# Design review: a minibinder against bacterial glutathione peroxidase

The starting design is a 92-residue minibinder that lays its second strand alongside a strand of a bacterial glutathione peroxidase and rests its second helix on the adjoining surface. All structures and outcomes here are computed predictions, not measurements.

Target sequence: MNEASKTMSDQFPDRLSVNPSSPYYNEEILARDVGIRFKGVEKTNVEEYCISEGWVRVTAGNAKDRFGNPLTIKVHGPVEPYFRDKAAS

Starting design: SEVEEEVEDNELLDKIAEILKGRNMTIPFELEKDGRTWRAFLEAKGGKARLKLVGKKISKKEVRDVLKLFSNGILEIAKEEVKAAEKKEEEQ

On the binder's strand, E30 and E32 form backbone hydrogen bonds with target K74 and T72, and salt bridges with target K74 and R57, respectively. Binder F29 and L31 lie against target I73, while binder K33 and D34 meet the target loop at D65. From the helix, L69, F70 and I77 cover a hydrophobic patch made of target A60, L71, I73 and V75. Farther along, binder E80 and E81 pair with target K43 and K39.

## The hydrophobic patch around target I73

Variant I77V is predicted to bind about as well as the starting design, which remains the current lead. In the binder's helix, isoleucine reaches target I73 and V75, whereas the shorter valine reaches only I73. The V75 contact seems dispensable here.

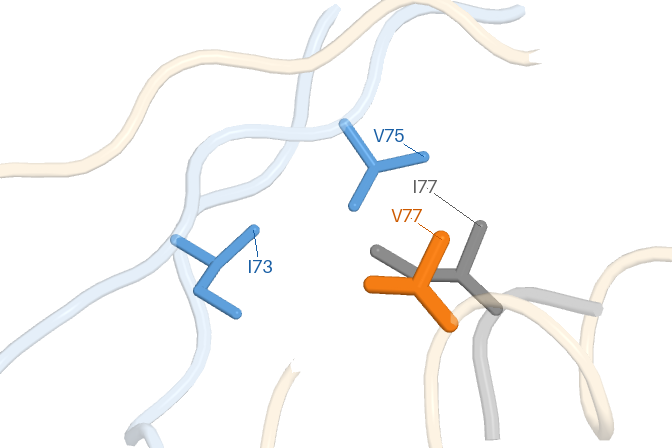
I77V beside target I73 and V75, with the old side chain in gray, the new one in orange and target residues in blue. Dashes in these pictures mark polar contacts in a single prediction; some don't hold up in repeat predictions, and the text doesn't count them.

The next candidate, L31K, appears in the model to impair binding severely. The strand's leucine rests on target I73, and with lysine no reliable binding arrangement emerges. A likely cause is the cost of burying a charge against a hydrophobic surface.

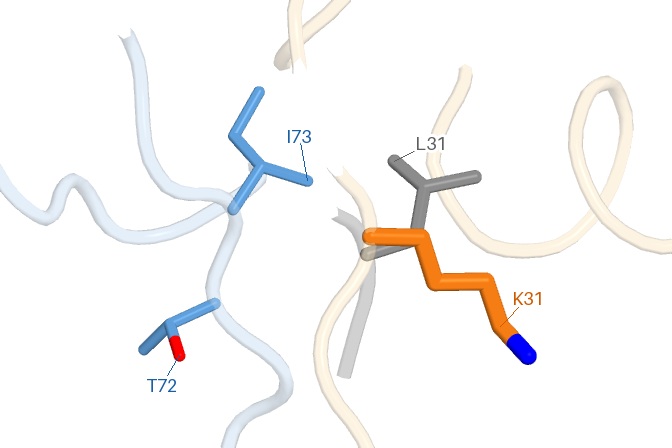
L31K with target T72 and I73.

Introducing I77W is expected to lower binding. Tryptophan keeps the helix's contact with target V75 and reaches F38, but leaves I73. Since valine holds I73 and is tolerated, a compact side chain that fits against this target residue may matter more than added surface.

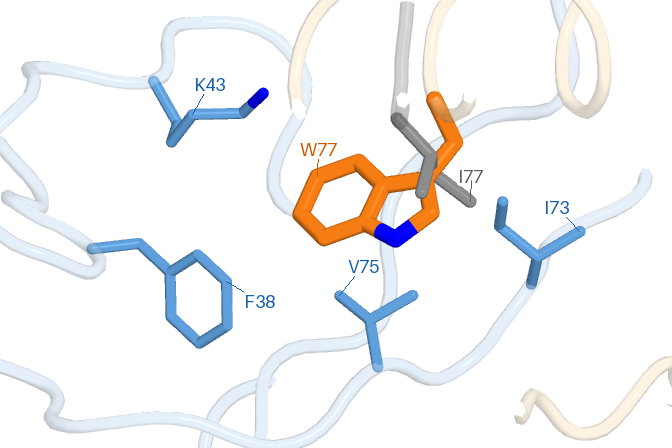
I77W among target F38, K43, I73 and V75.

## The pairing strand and its adjoining loop

K33R/D34L makes predicted binding weaker. At the strand's end, arginine retains lysine's contact with target L71 but not with D65. In the binder's loop, leucine removes an aspartate that sits against the like-charged target D65, and touches target N69 instead. Any relief of repulsion seems outweighed, though neither replacement can be blamed alone.

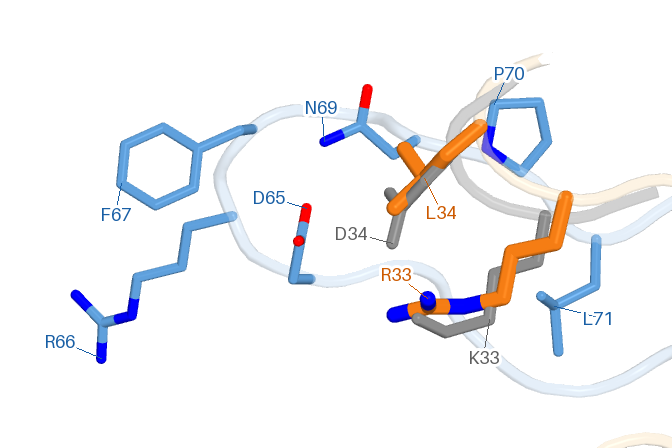
K33R/D34L near target D65, N69 and L71.

D34H/I77Y: modeled binding deteriorates versus the current lead. Histidine exchanges the loop's contact with target D65 for a hydrogen bond to N69, while tyrosine on the helix keeps target V75 and loses I73. That loss echoes I77W, but the loop replacement may also contribute.

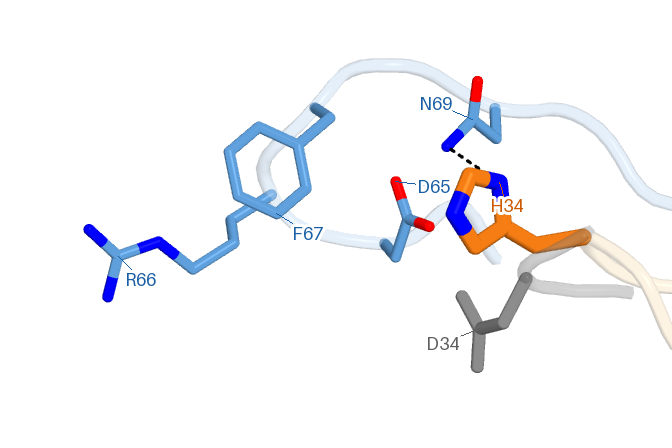
D34H with target D65, R66, F67 and N69.

As I read the prediction, E30W is a loss for binding. The strand's backbone hydrogen bond to target K74 survives, but the side chain gives up its salt bridge and packing there to lie against target H76. This suggests that the charge pair supplies something an aromatic contact cannot replace.

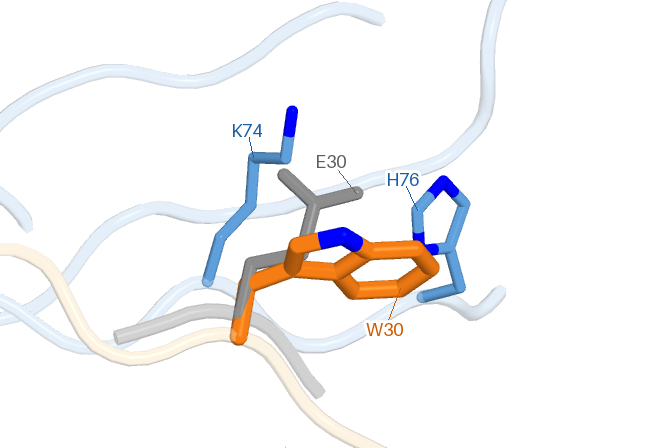
E30W with target K74 and H76.

## The helix face over target L71 and I73

Variant N24D/F70N behaves in the model as a compromised binder. Loop position 24 has no lasting target contact in either form. Binder F70 spans target A60, L71 and I73, whereas the small, polar asparagine only grazes the last two. The strand's contacts shift too: binder P28 and E30 gain hydrogen bonds to target H76, while E32 loses its backbone bond to target T72 and K33 leaves target L71. Lost hydrophobic cover is the likelier cause, although F70N is not tested alone.

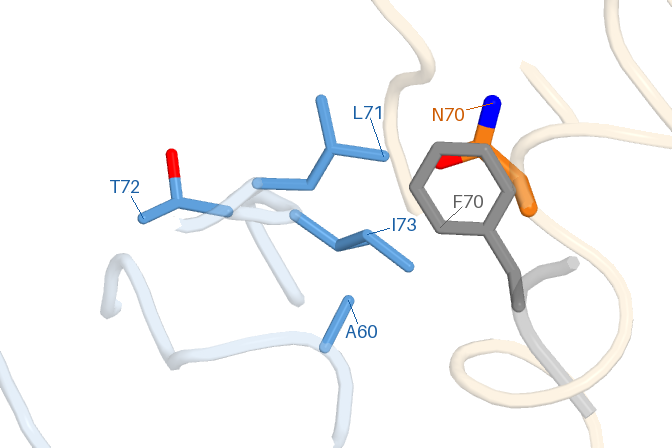
F70N with target A60, L71, T72 and I73.

Modeled next is L69Y/F70L, which appears to impair binding. Tyrosine gives up the helix contact between position 69 and target L71, and merely brushes target A63 and K64. Leucine at 70 keeps target L71 and I73 and trades A60 for A63. Poorer packing over the patch may outweigh a new salt bridge from binder E32 to target K74.

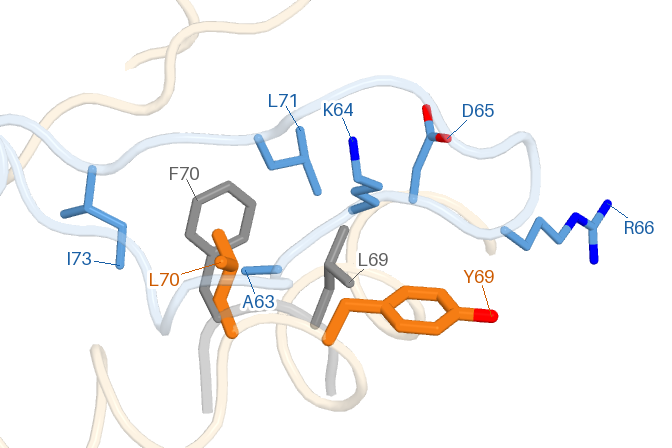
L69Y/F70L near target A63, K64, L71 and I73, with the old binder laid onto the new pose.

Introducing G73K/I77Q is predicted to lower binding sharply. In the current lead's helix, G73 lies just within reach of target I73, and I77 covers target I73 and V75. The candidate has no dependable placement, so its contacts cannot be read. Crowding from lysine and polarity over the hydrophobic patch are both plausible causes.

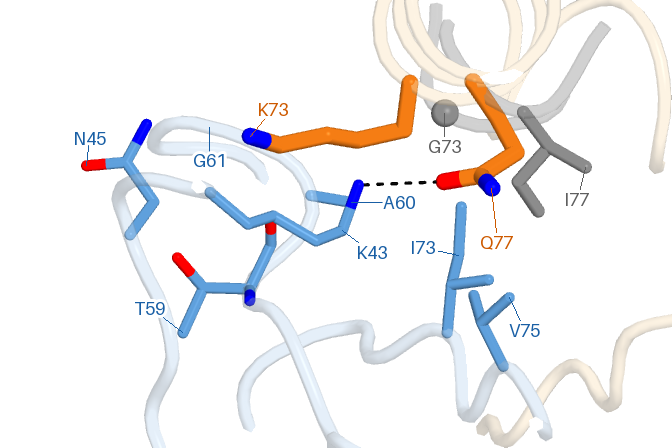
G73K/I77Q with target residues including A60, I73 and V75.

## Strand side chains and their helix neighbors

K33A makes predicted binding stronger, and this candidate becomes the current lead. Lysine at the strand's end lies against target D65 and L71, which alanine hardly reaches. Elsewhere, binder E81 and K83 gain packing against target K39 and V41, while binder F70 loses target A60. Removing a long, flexible side chain may let the binder settle better, but the local contacts do not explain the gain.

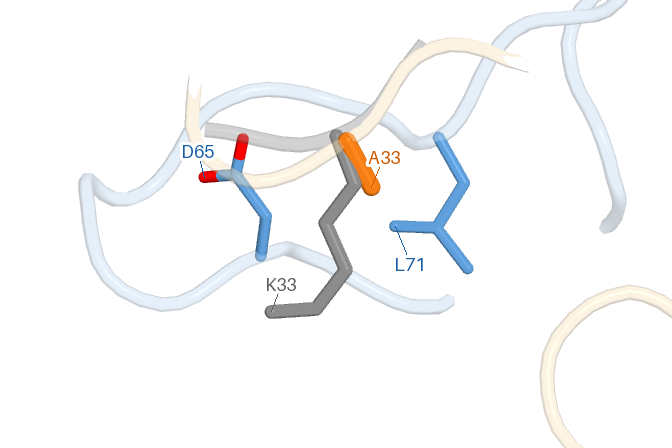
K33A with target D65 and L71.

E32V: computed binding holds steady, and the current lead is unchanged. Valine loses the salt bridge to target R57 but preserves the strand's backbone bond to T72. Packing against target K39 passes from binder E81 to A84. The charge at position 32 therefore looks optional.

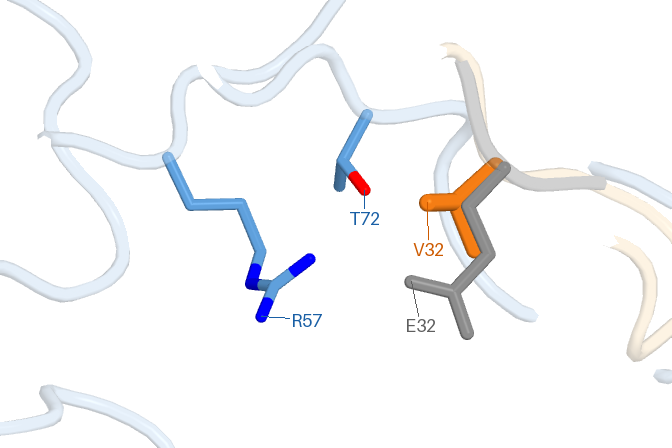
E32V with target R57 and T72.

On my reading, F29M is a predicted gain for binding, and it joins K33A in the current lead. By this stage the strand's phenylalanine touches target I73 and V75, whereas methionine touches only I73. A flexible hydrophobic chain may fit more comfortably than a ring, though the contacts alone do not show why.

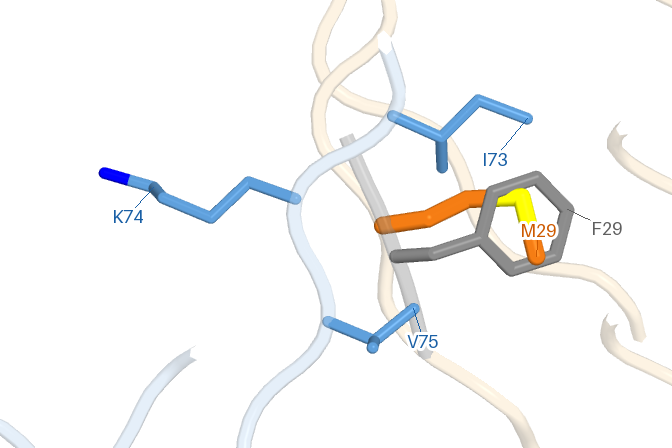
F29M with target I73, K74 and V75.

Variant M29I/F70K is modeled as a severely compromised binder. Isoleucine on the strand touches target I73 and regains V75. Lysine on the helix still lies along target L71 and I73 and adds a hydrogen bond to the backbone of T72, a target residue with which binder E32 also gains a hydrogen bond. Burying lysine's charge probably costs more than these contacts return, although M29I may share the blame.

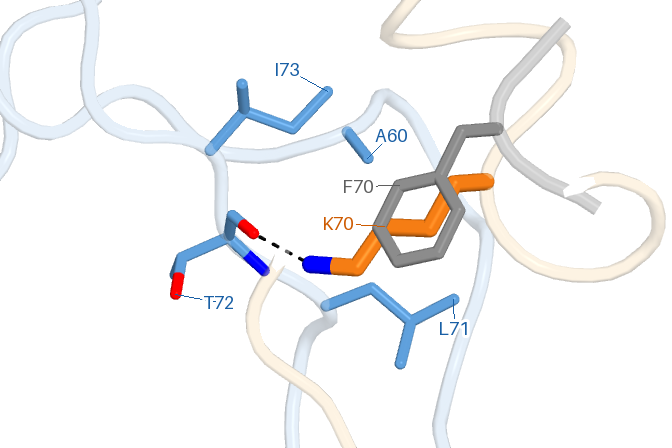
F70K with target A60, L71, T72 and I73.

The modeled candidate L31F/L69F appears to leave binding unaffected and is not carried forward. Strand position 31 still meets target I73, and helix position 69 still meets target L71. Set against L31K, this suggests that hydrophobic character matters more than exact shape at position 31.

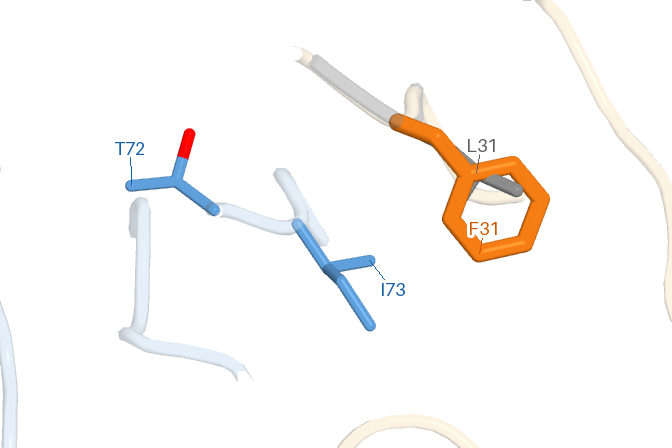
L31F with target T72 and I73.

Introducing N10E/E32L is expected to raise binding, and both replacements enter the current lead. Position 10, in the binder's first helix, makes no persistent target contact before or after. Leucine keeps the backbone bond to target T72 and gives up the salt bridge to R57, which binder E30 takes over. Binder F70 regains target A60, while D34 stops packing against target D65. The new charge pairing may help, but E32V also removes the acid without a gain, so leucine itself or N10E could be responsible.

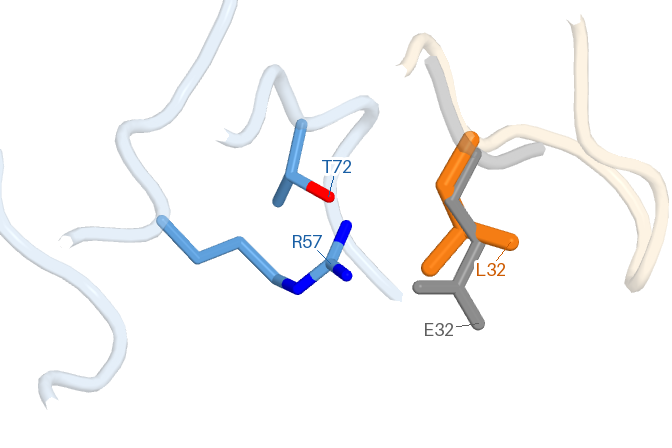
E32L with target R57 and T72.

## The rim near target K43

As I see it, P28L/E80D is neutral for predicted binding, so the current lead stands. Strand position 28 only skims target K74 and V75 with either residue. On the helix, E80 by now has little contact with target V41, E42 and K43, while aspartate forms a salt bridge to K43. Binder D34 again packs against target D65, and E30 loses its bridge to target R57, so gains and losses may cancel.

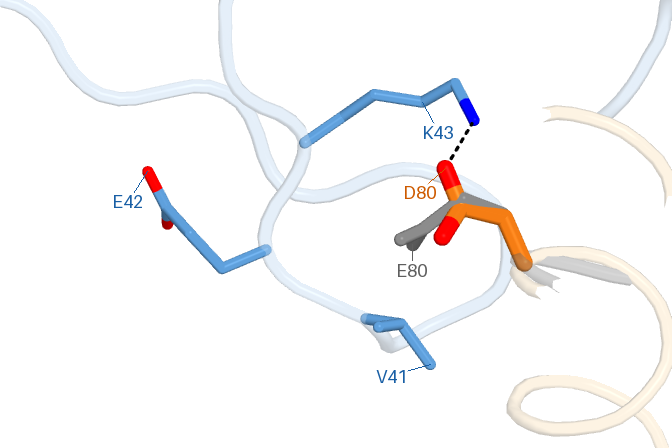
E80D, from P28L/E80D, with target V41, E42 and K43.

E80D alone: predicted binding stays level with the current lead, and the replacement is not kept. Aspartate turns a glancing contact into packing and a salt bridge with target K43. A charge pair at the rim may add little because water competes for both partners.

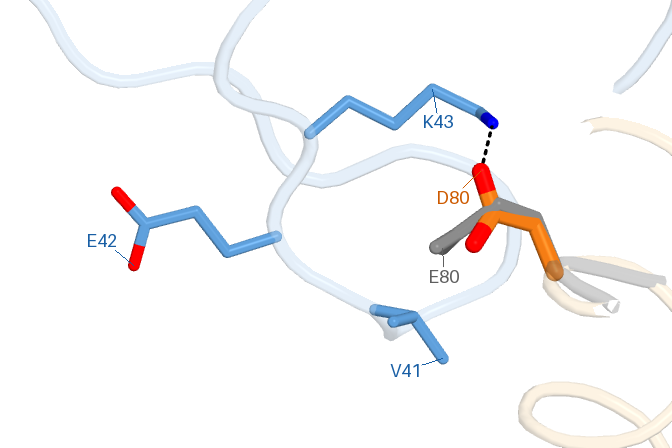
E80D with target V41, E42 and K43.

## The interface as a whole

The best design carries N10E/F29M/E32L/K33A. It is predicted to bind far better than the starting design, and its interface is modeled with confidence.

Final design: SEVEEEVEDEELLDKIAEILKGRNMTIPMELLADGRTWRAFLEAKGGKARLKLVGKKISKKEVRDVLKLFSNGILEIAKEEVKAAEKKEEEQ

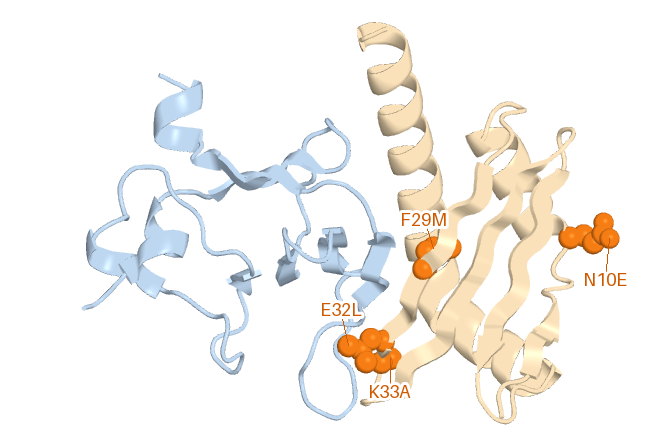
The final complex, with the target in pale blue, the binder in pale orange and side chains that differ from the start as orange spheres.

The predictions favor a binder strand paired through its backbone with target T72 and K74, beside hydrophobic cover for target A60, L71, I73 and V75. Binder M29, L31, L69, F70 and I77 supply that cover. Methionine is preferred to phenylalanine at 29, phenylalanines are tolerated together at 31 and 69, and 77 suits isoleucine or valine.

Around this core, the models favor glutamate at binder position 30, where it can pair with target R57 and K74, and alanine at 33. Position 32 can be aliphatic, with leucine favored in combination with N10E. At the rim, binder E81 and A84 meet target K39, K87 meets target G40 and V41, and D34 hydrogen bonds to the target loop at D65 and R66. Either acid serves at binder position 80.

The predictions argue against lysine at binder position 31, tryptophan at 30 and large aromatics at 77. On the less certain evidence of paired replacements, they also discourage polar or charged residues at 70, 73 and 77, and replacing D34 simply to remove its charge. Above all, they favor keeping charge off the hydrophobic patch around target I73.